Interviewer: What surface does the binder cover on this target, an HTH arsR-type domain-containing protein from Methanomicrobiales?

Designer: A mostly helical patch, with methionine, leucine, valine and isoleucine side chains in the middle and polar or charged ones around the edge. Nothing here is measured in a lab: the structures and the effect of every mutation are computed predictions.

Interviewer: The target sequence is: MGFSGCCPADSDLENAWRNDLEREVREINSSVFDDVAEMMKIIANPLRIKILFLLEKKDHSVYELMYVLKEPQNLLSYNLGVLKKAGLLESYYRSRHKTYRLTAEQSAPLIRCLKQVLFP

The starting design, a 93-residue minibinder, is: GIEDASPETLAKNRAAAKEFRALLRKLKRKDPKAYRFAMRQLERIYGEPIGEEELEEALVELMNSTPEKRAALAELLTIVFALIRHADKLANQ

How do the two fit together?

Designer: The binder's fourth helix runs across the patch, from target Pro120 at one end to target Asp35 at the other. Its first helix lies against target Arg112, Cys113 and Gln116. Each trial makes a mutation in the parent, meaning the best design so far, and is compared with it.

Interviewer: The first trial is F81N, in the fourth helix. What happens?

Designer: It is predicted to weaken binding. Binder Phe81 rests against target Met39, Leu88, Gln106, Ser107 and Leu110, whereas asparagine reaches only Leu110. Binder Phe20 also loses its contact with target Cys113. A small polar amide probably cannot fill the largely nonpolar space the ring occupies. Phe81 stays.

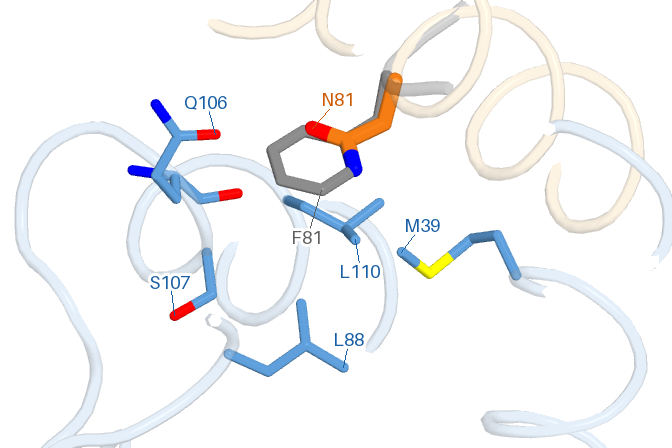
F81N beside target Met39, Leu88, Gln106, Ser107 and Leu110, with the old side chain in gray, the new one in orange and target residues in blue. Each close-up shows one of several predicted models, with close polar atoms joined by dashes; only those that persist from model to model count as bonds in the text.

Interviewer: What about L77P, a turn earlier in that helix?

Designer: That is predicted to be severely damaging, and it is dropped. Binder Leu77 sits against target Leu110, Cys113 and Leu114. The proline variant cannot be placed reliably, so its contacts are unknown. Proline lacks the backbone NH needed for a helical hydrogen bond, so it may distort the helix as well as remove the leucine's packing.

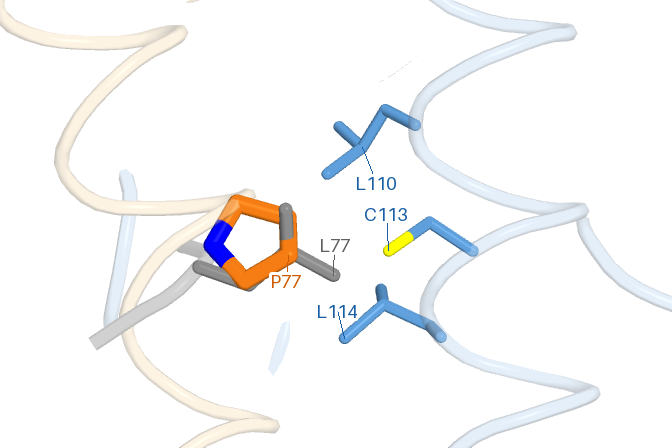
L77P with target Leu110, Cys113 and Leu114.

Interviewer: How does H86Q fare, toward the end of the same helix?

Designer: Binding is predicted to weaken. Binder His86 touches target Ser31, Val32 and Asp35 and forms a hydrogen bond with that aspartate. Glutamine keeps the hydrogen bond and the Val32 contact but no longer meets Ser31. This suggests that the ring's shape contributes something beyond its hydrogen bond. The parent keeps histidine.

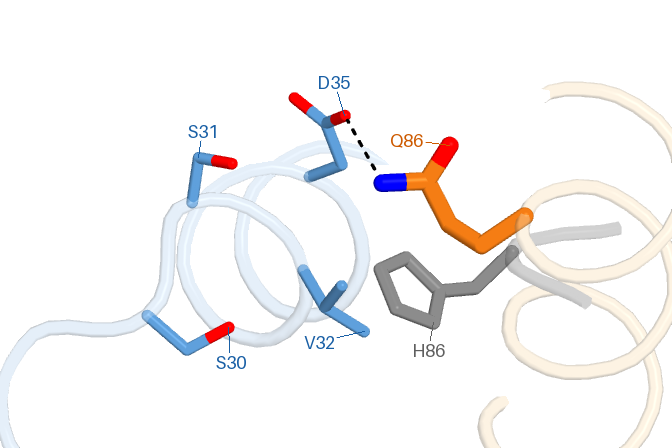
H86Q near target Ser30, Ser31, Val32 and Asp35.

Interviewer: And T78I, in the middle of that helix?

Designer: It is predicted to strengthen binding. Binder Thr78 lies among target Met39, Met40 and Ile43, a hydrophobic setting for a hydroxyl group. Isoleucine keeps those neighbours and also reaches target Leu114. It branches near the backbone as threonine does, but is longer and wholly nonpolar, which likely suits this site better. The design with Ile78 becomes the parent.

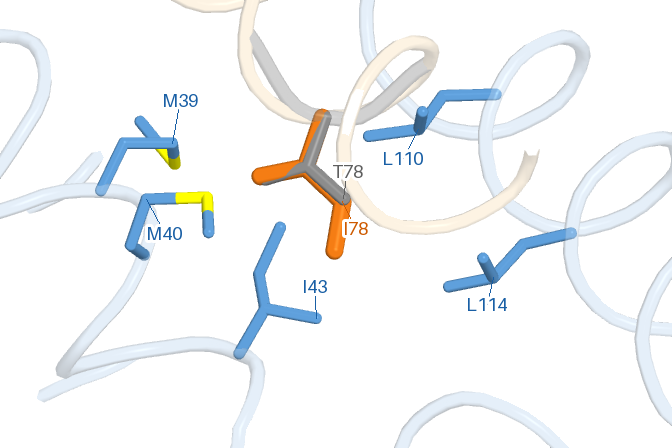
T78I among target Met39, Met40, Ile43, Leu110 and Leu114.

Interviewer: What does I78V do to that new parent?

Designer: It is predicted to be tolerated, with little change either way. Valine touches the same target residues as isoleucine, including Leu114. Since valine is about the size of threonine, the earlier gain may owe more to replacing the hydroxyl than to adding length. With no clear advantage for valine, Ile78 is carried forward.

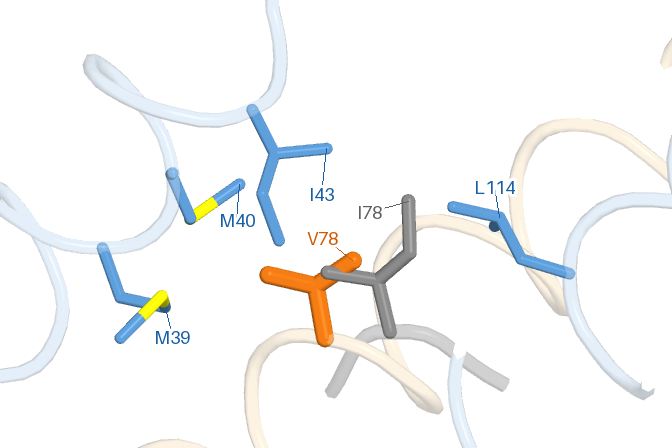
I78V with target Met39, Met40, Ile43 and Leu114.

Interviewer: Over in the first helix, what comes of E19R?

Designer: The mutation is predicted to be damaging. Binder Glu19 lies against target Pro109 and forms a salt bridge with target Arg112. Arginine still touches Arg112, but loses Pro109 and brings two positive charges close together. Trading attraction for repulsion is the likely cost, and Glu19 remains.

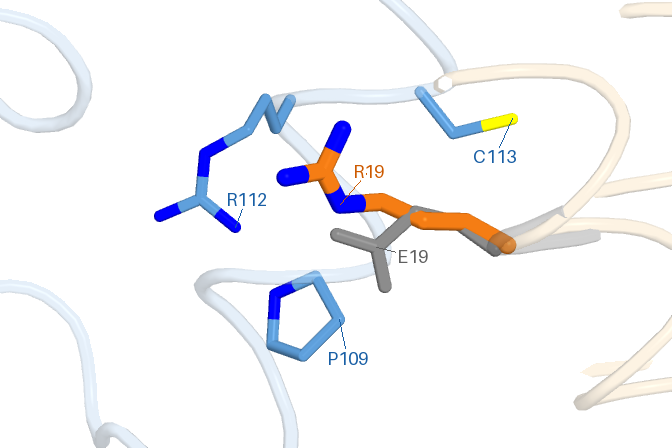
E19R beside target Pro109, Arg112 and Cys113.

Interviewer: L77P comes up again, now on the parent carrying Ile78. What is the result?

Designer: Once more it is predicted to weaken binding greatly. This time there is a structure to read: proline touches target Cys113 and Leu114 but misses Leu110, which leucine reaches. Lost packing and a strained helix are plausible causes in both backgrounds. Leu77 is retained.

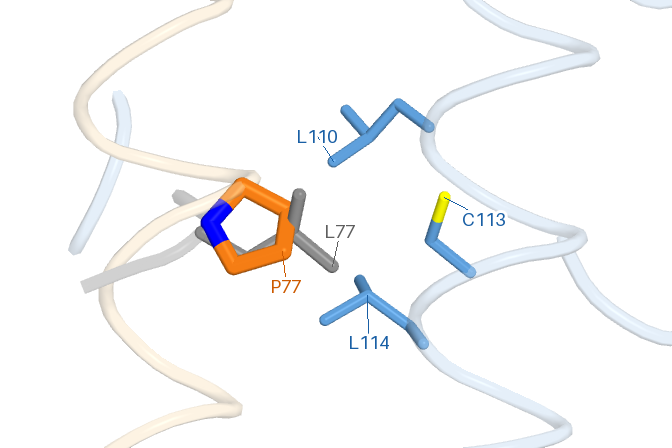
L77P shown against target Leu110, Cys113 and Leu114.

Interviewer: What is the effect of F20W, in the first helix?

Designer: It is predicted to be highly damaging. Binder Phe20 rests on target Cys113, while tryptophan only grazes it, and binder Lys12 loses contact with target Gln116. The larger ring may fit poorly and shift the first helix, so a bigger side chain need not give more contact. The parent is unchanged.

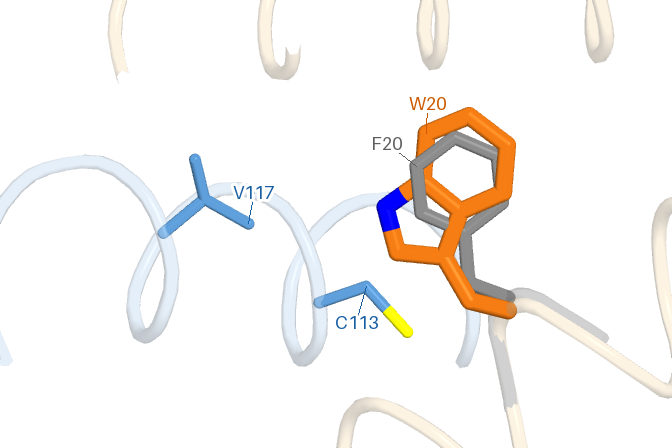
F20W with target Cys113 and Val117.

Interviewer: And R70Y, near the start of the fourth helix?

Designer: Predicted binding weakens sharply. Binder Arg70 donates a hydrogen bond to the backbone of target Val117 and lies against target Pro120. Tyrosine does neither and only brushes Val117. Its rigid ring may be unable to follow the path of the flexible arginine, and the mutation is discarded.

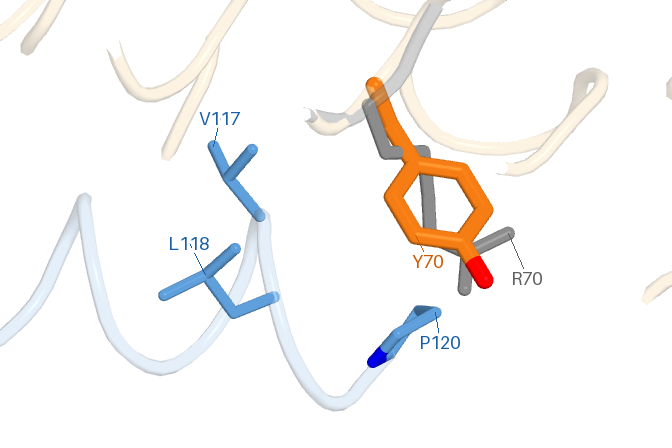
R70Y near target Val117, Leu118 and Pro120.

Interviewer: How does R70K compare with the parent?

Designer: Lysine is predicted to be tolerated, leaving binding about the same. It also lacks the hydrogen bond, and makes only glancing contact with target Val117, Leu118 and Pro120. So losing that bond is unlikely to explain the tyrosine result alone. Positive charge or flexibility, which lysine and arginine share, may matter more. Arg70 stays.

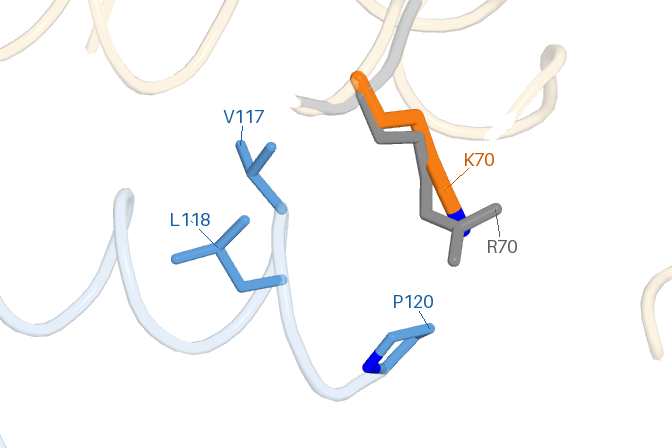
R70K near target Val117, Leu118 and Pro120.

Interviewer: Farther along that helix, what about R85L?

Designer: Binding is predicted to be essentially unchanged. Binder Arg85 forms a hydrogen bond with the backbone of target Ala86. Leucine gives that up and lightly touches target Met39, Ala86 and Gln106. The bond may be worth little where water can compete for it, or the faint new contacts may compensate. The parent keeps Arg85.

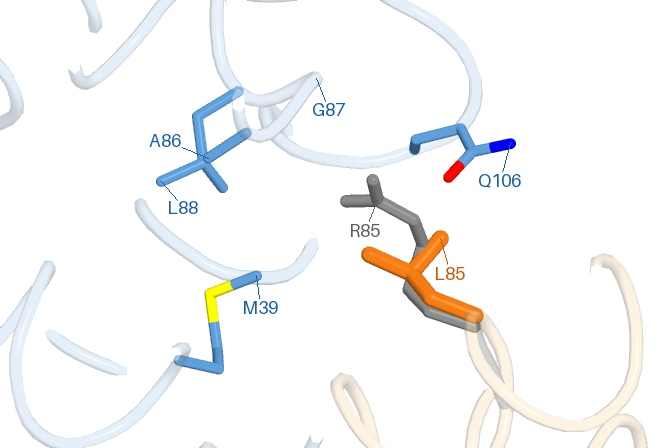
R85L with target Met39, Ala86, Gly87, Leu88 and Gln106.

Interviewer: Back in the first helix, how does A16L turn out?

Designer: It is predicted to weaken binding. Binder Ala16 fits against target Cys113 and Gln116. Leucine keeps both and adds target Arg112, but binder Phe20, a turn away, comes off Cys113. The extra bulk probably props the helices apart where a methyl group lets them sit close. Alanine is kept.

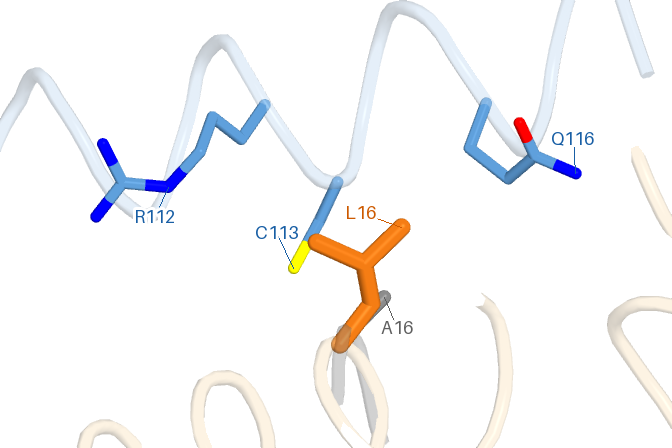
A16L with target Arg112, Cys113 and Gln116, the old binder superimposed on the new pose.

Interviewer: What happens with F81I?

Designer: This one is predicted to be very damaging, so Phe81 remains. In the parent its ring touches target Met39, Leu88, Gln106 and Leu110. Isoleucine keeps only Leu110, and binder Phe20 again loses target Cys113. Asparagine shows the same contact pattern, which suggests that being hydrophobic is not enough here and that the site needs the ring's reach and flat shape.

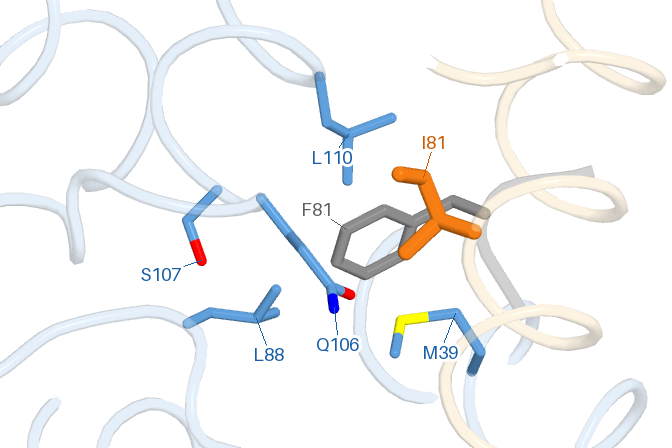
F81I beside target Met39, Leu88, Gln106, Ser107 and Leu110.

Interviewer: And next door, A82H?

Designer: Weaker binding is predicted. Binder Ala82 sits against target Val36 and Met39. Histidine adds target Asp35, but other contacts rearrange: binder Leu83 moves from target Val36 to Val32, and binder His86 trades target Ser31 for Asn29. Binder Phe37 picks up target Leu21, while binder Phe20 leaves target Cys113. The larger residue seems to push the binder into a less favorable position despite the new contacts. Ala82 stays.

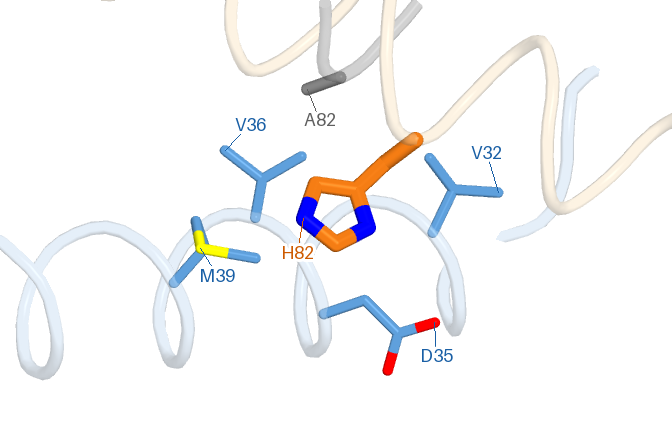
A82H among target Val32, Asp35, Val36 and Met39.

Interviewer: What does L23F do, in the first helix?

Designer: It is predicted to be advantageous. Binder Leu23 has no consistent contact with the target, whereas phenylalanine reaches target Pro109 and Leu110. The ring probably bridges a gap and covers nonpolar surface next to the existing interface. The new parent carries both Phe23 and Ile78.

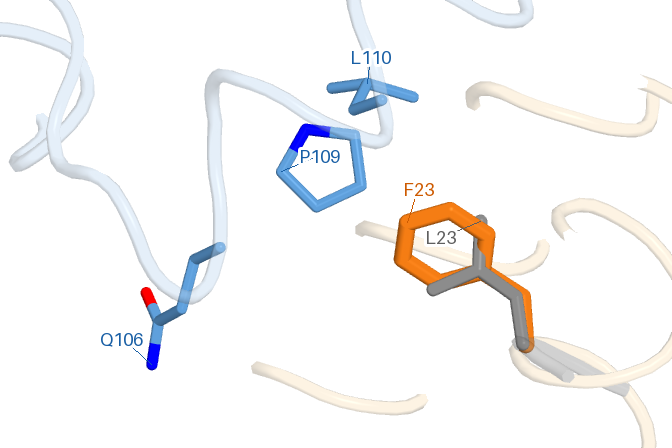
L23F with target Gln106, Pro109 and Leu110.

Interviewer: With Phe23 in place, how does F20W fare?

Designer: It is again predicted to weaken binding severely. Where binder Phe20 sits against target Cys113, tryptophan only skims Cys113 and Val117, and this time binder Ala16 loses Cys113. In both backgrounds another first-helix contact disappears, which supports the idea that tryptophan disturbs how this helix sits. Phe20 is retained.

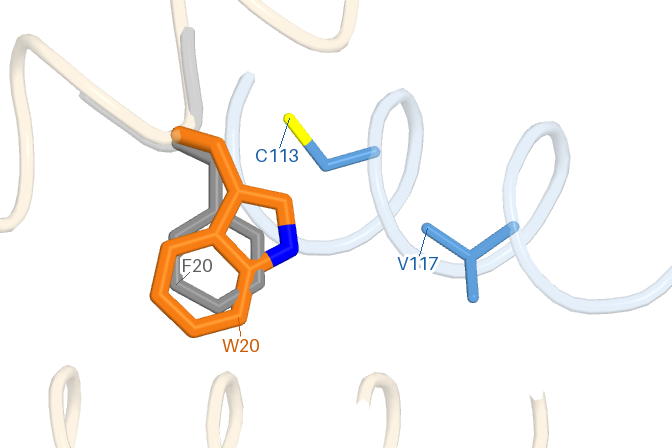
F20W shown against target Cys113 and Val117.

Interviewer: Which design comes out best overall?

Designer: The one with T78I+L23F. It is predicted to bind much more strongly than the starting design, and its interface is modelled with confidence. Its sequence is: GIEDASPETLAKNRAAAKEFRAFLRKLKRKDPKAYRFAMRQLERIYGEPIGEEELEEALVELMNSTPEKRAALAELLIIVFALIRHADKLANQ

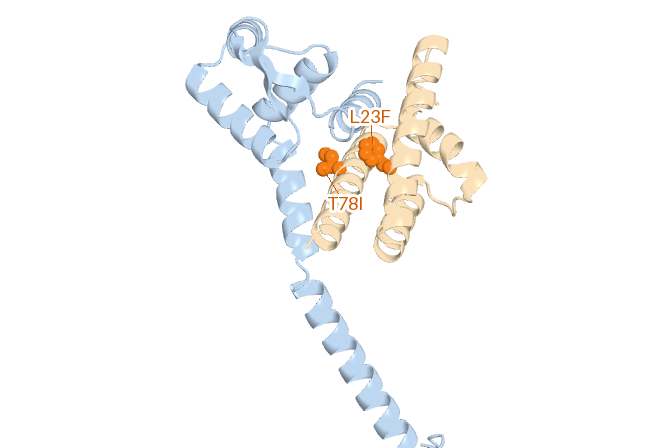
The whole final complex, with the target in pale blue, the binder in pale orange and the changed side chains, Phe23 and Ile78, as orange spheres.

Interviewer: So what does this target want from a binder?

Designer: The predictions favor a helix that lays nonpolar side chains over target Met39, Met40, Ile43, Leu110 and Leu114. On the binder, that means leucine at 77, isoleucine or valine at 78, and phenylalanine at 81. From the first helix, they favor Phe20 against target Cys113 and Phe23 against target Pro109 and Leu110. Alanine suits binder positions 16 and 82, where room appears limited.

Around the edge, they favor binder Glu19 opposite target Arg112, binder His86 beside target Asp35, and a flexible, positive arginine or lysine at binder position 70. Position 85 is more forgiving, accepting arginine or leucine.

They argue against proline at 77, asparagine or isoleucine at 81, glutamine at 86, tyrosine at 70 and a positive charge at 19. Extra bulk is favored where there seems to be a gap to fill, as at 23, and disfavored where the binder already sits close, as at 16, 20 and 82.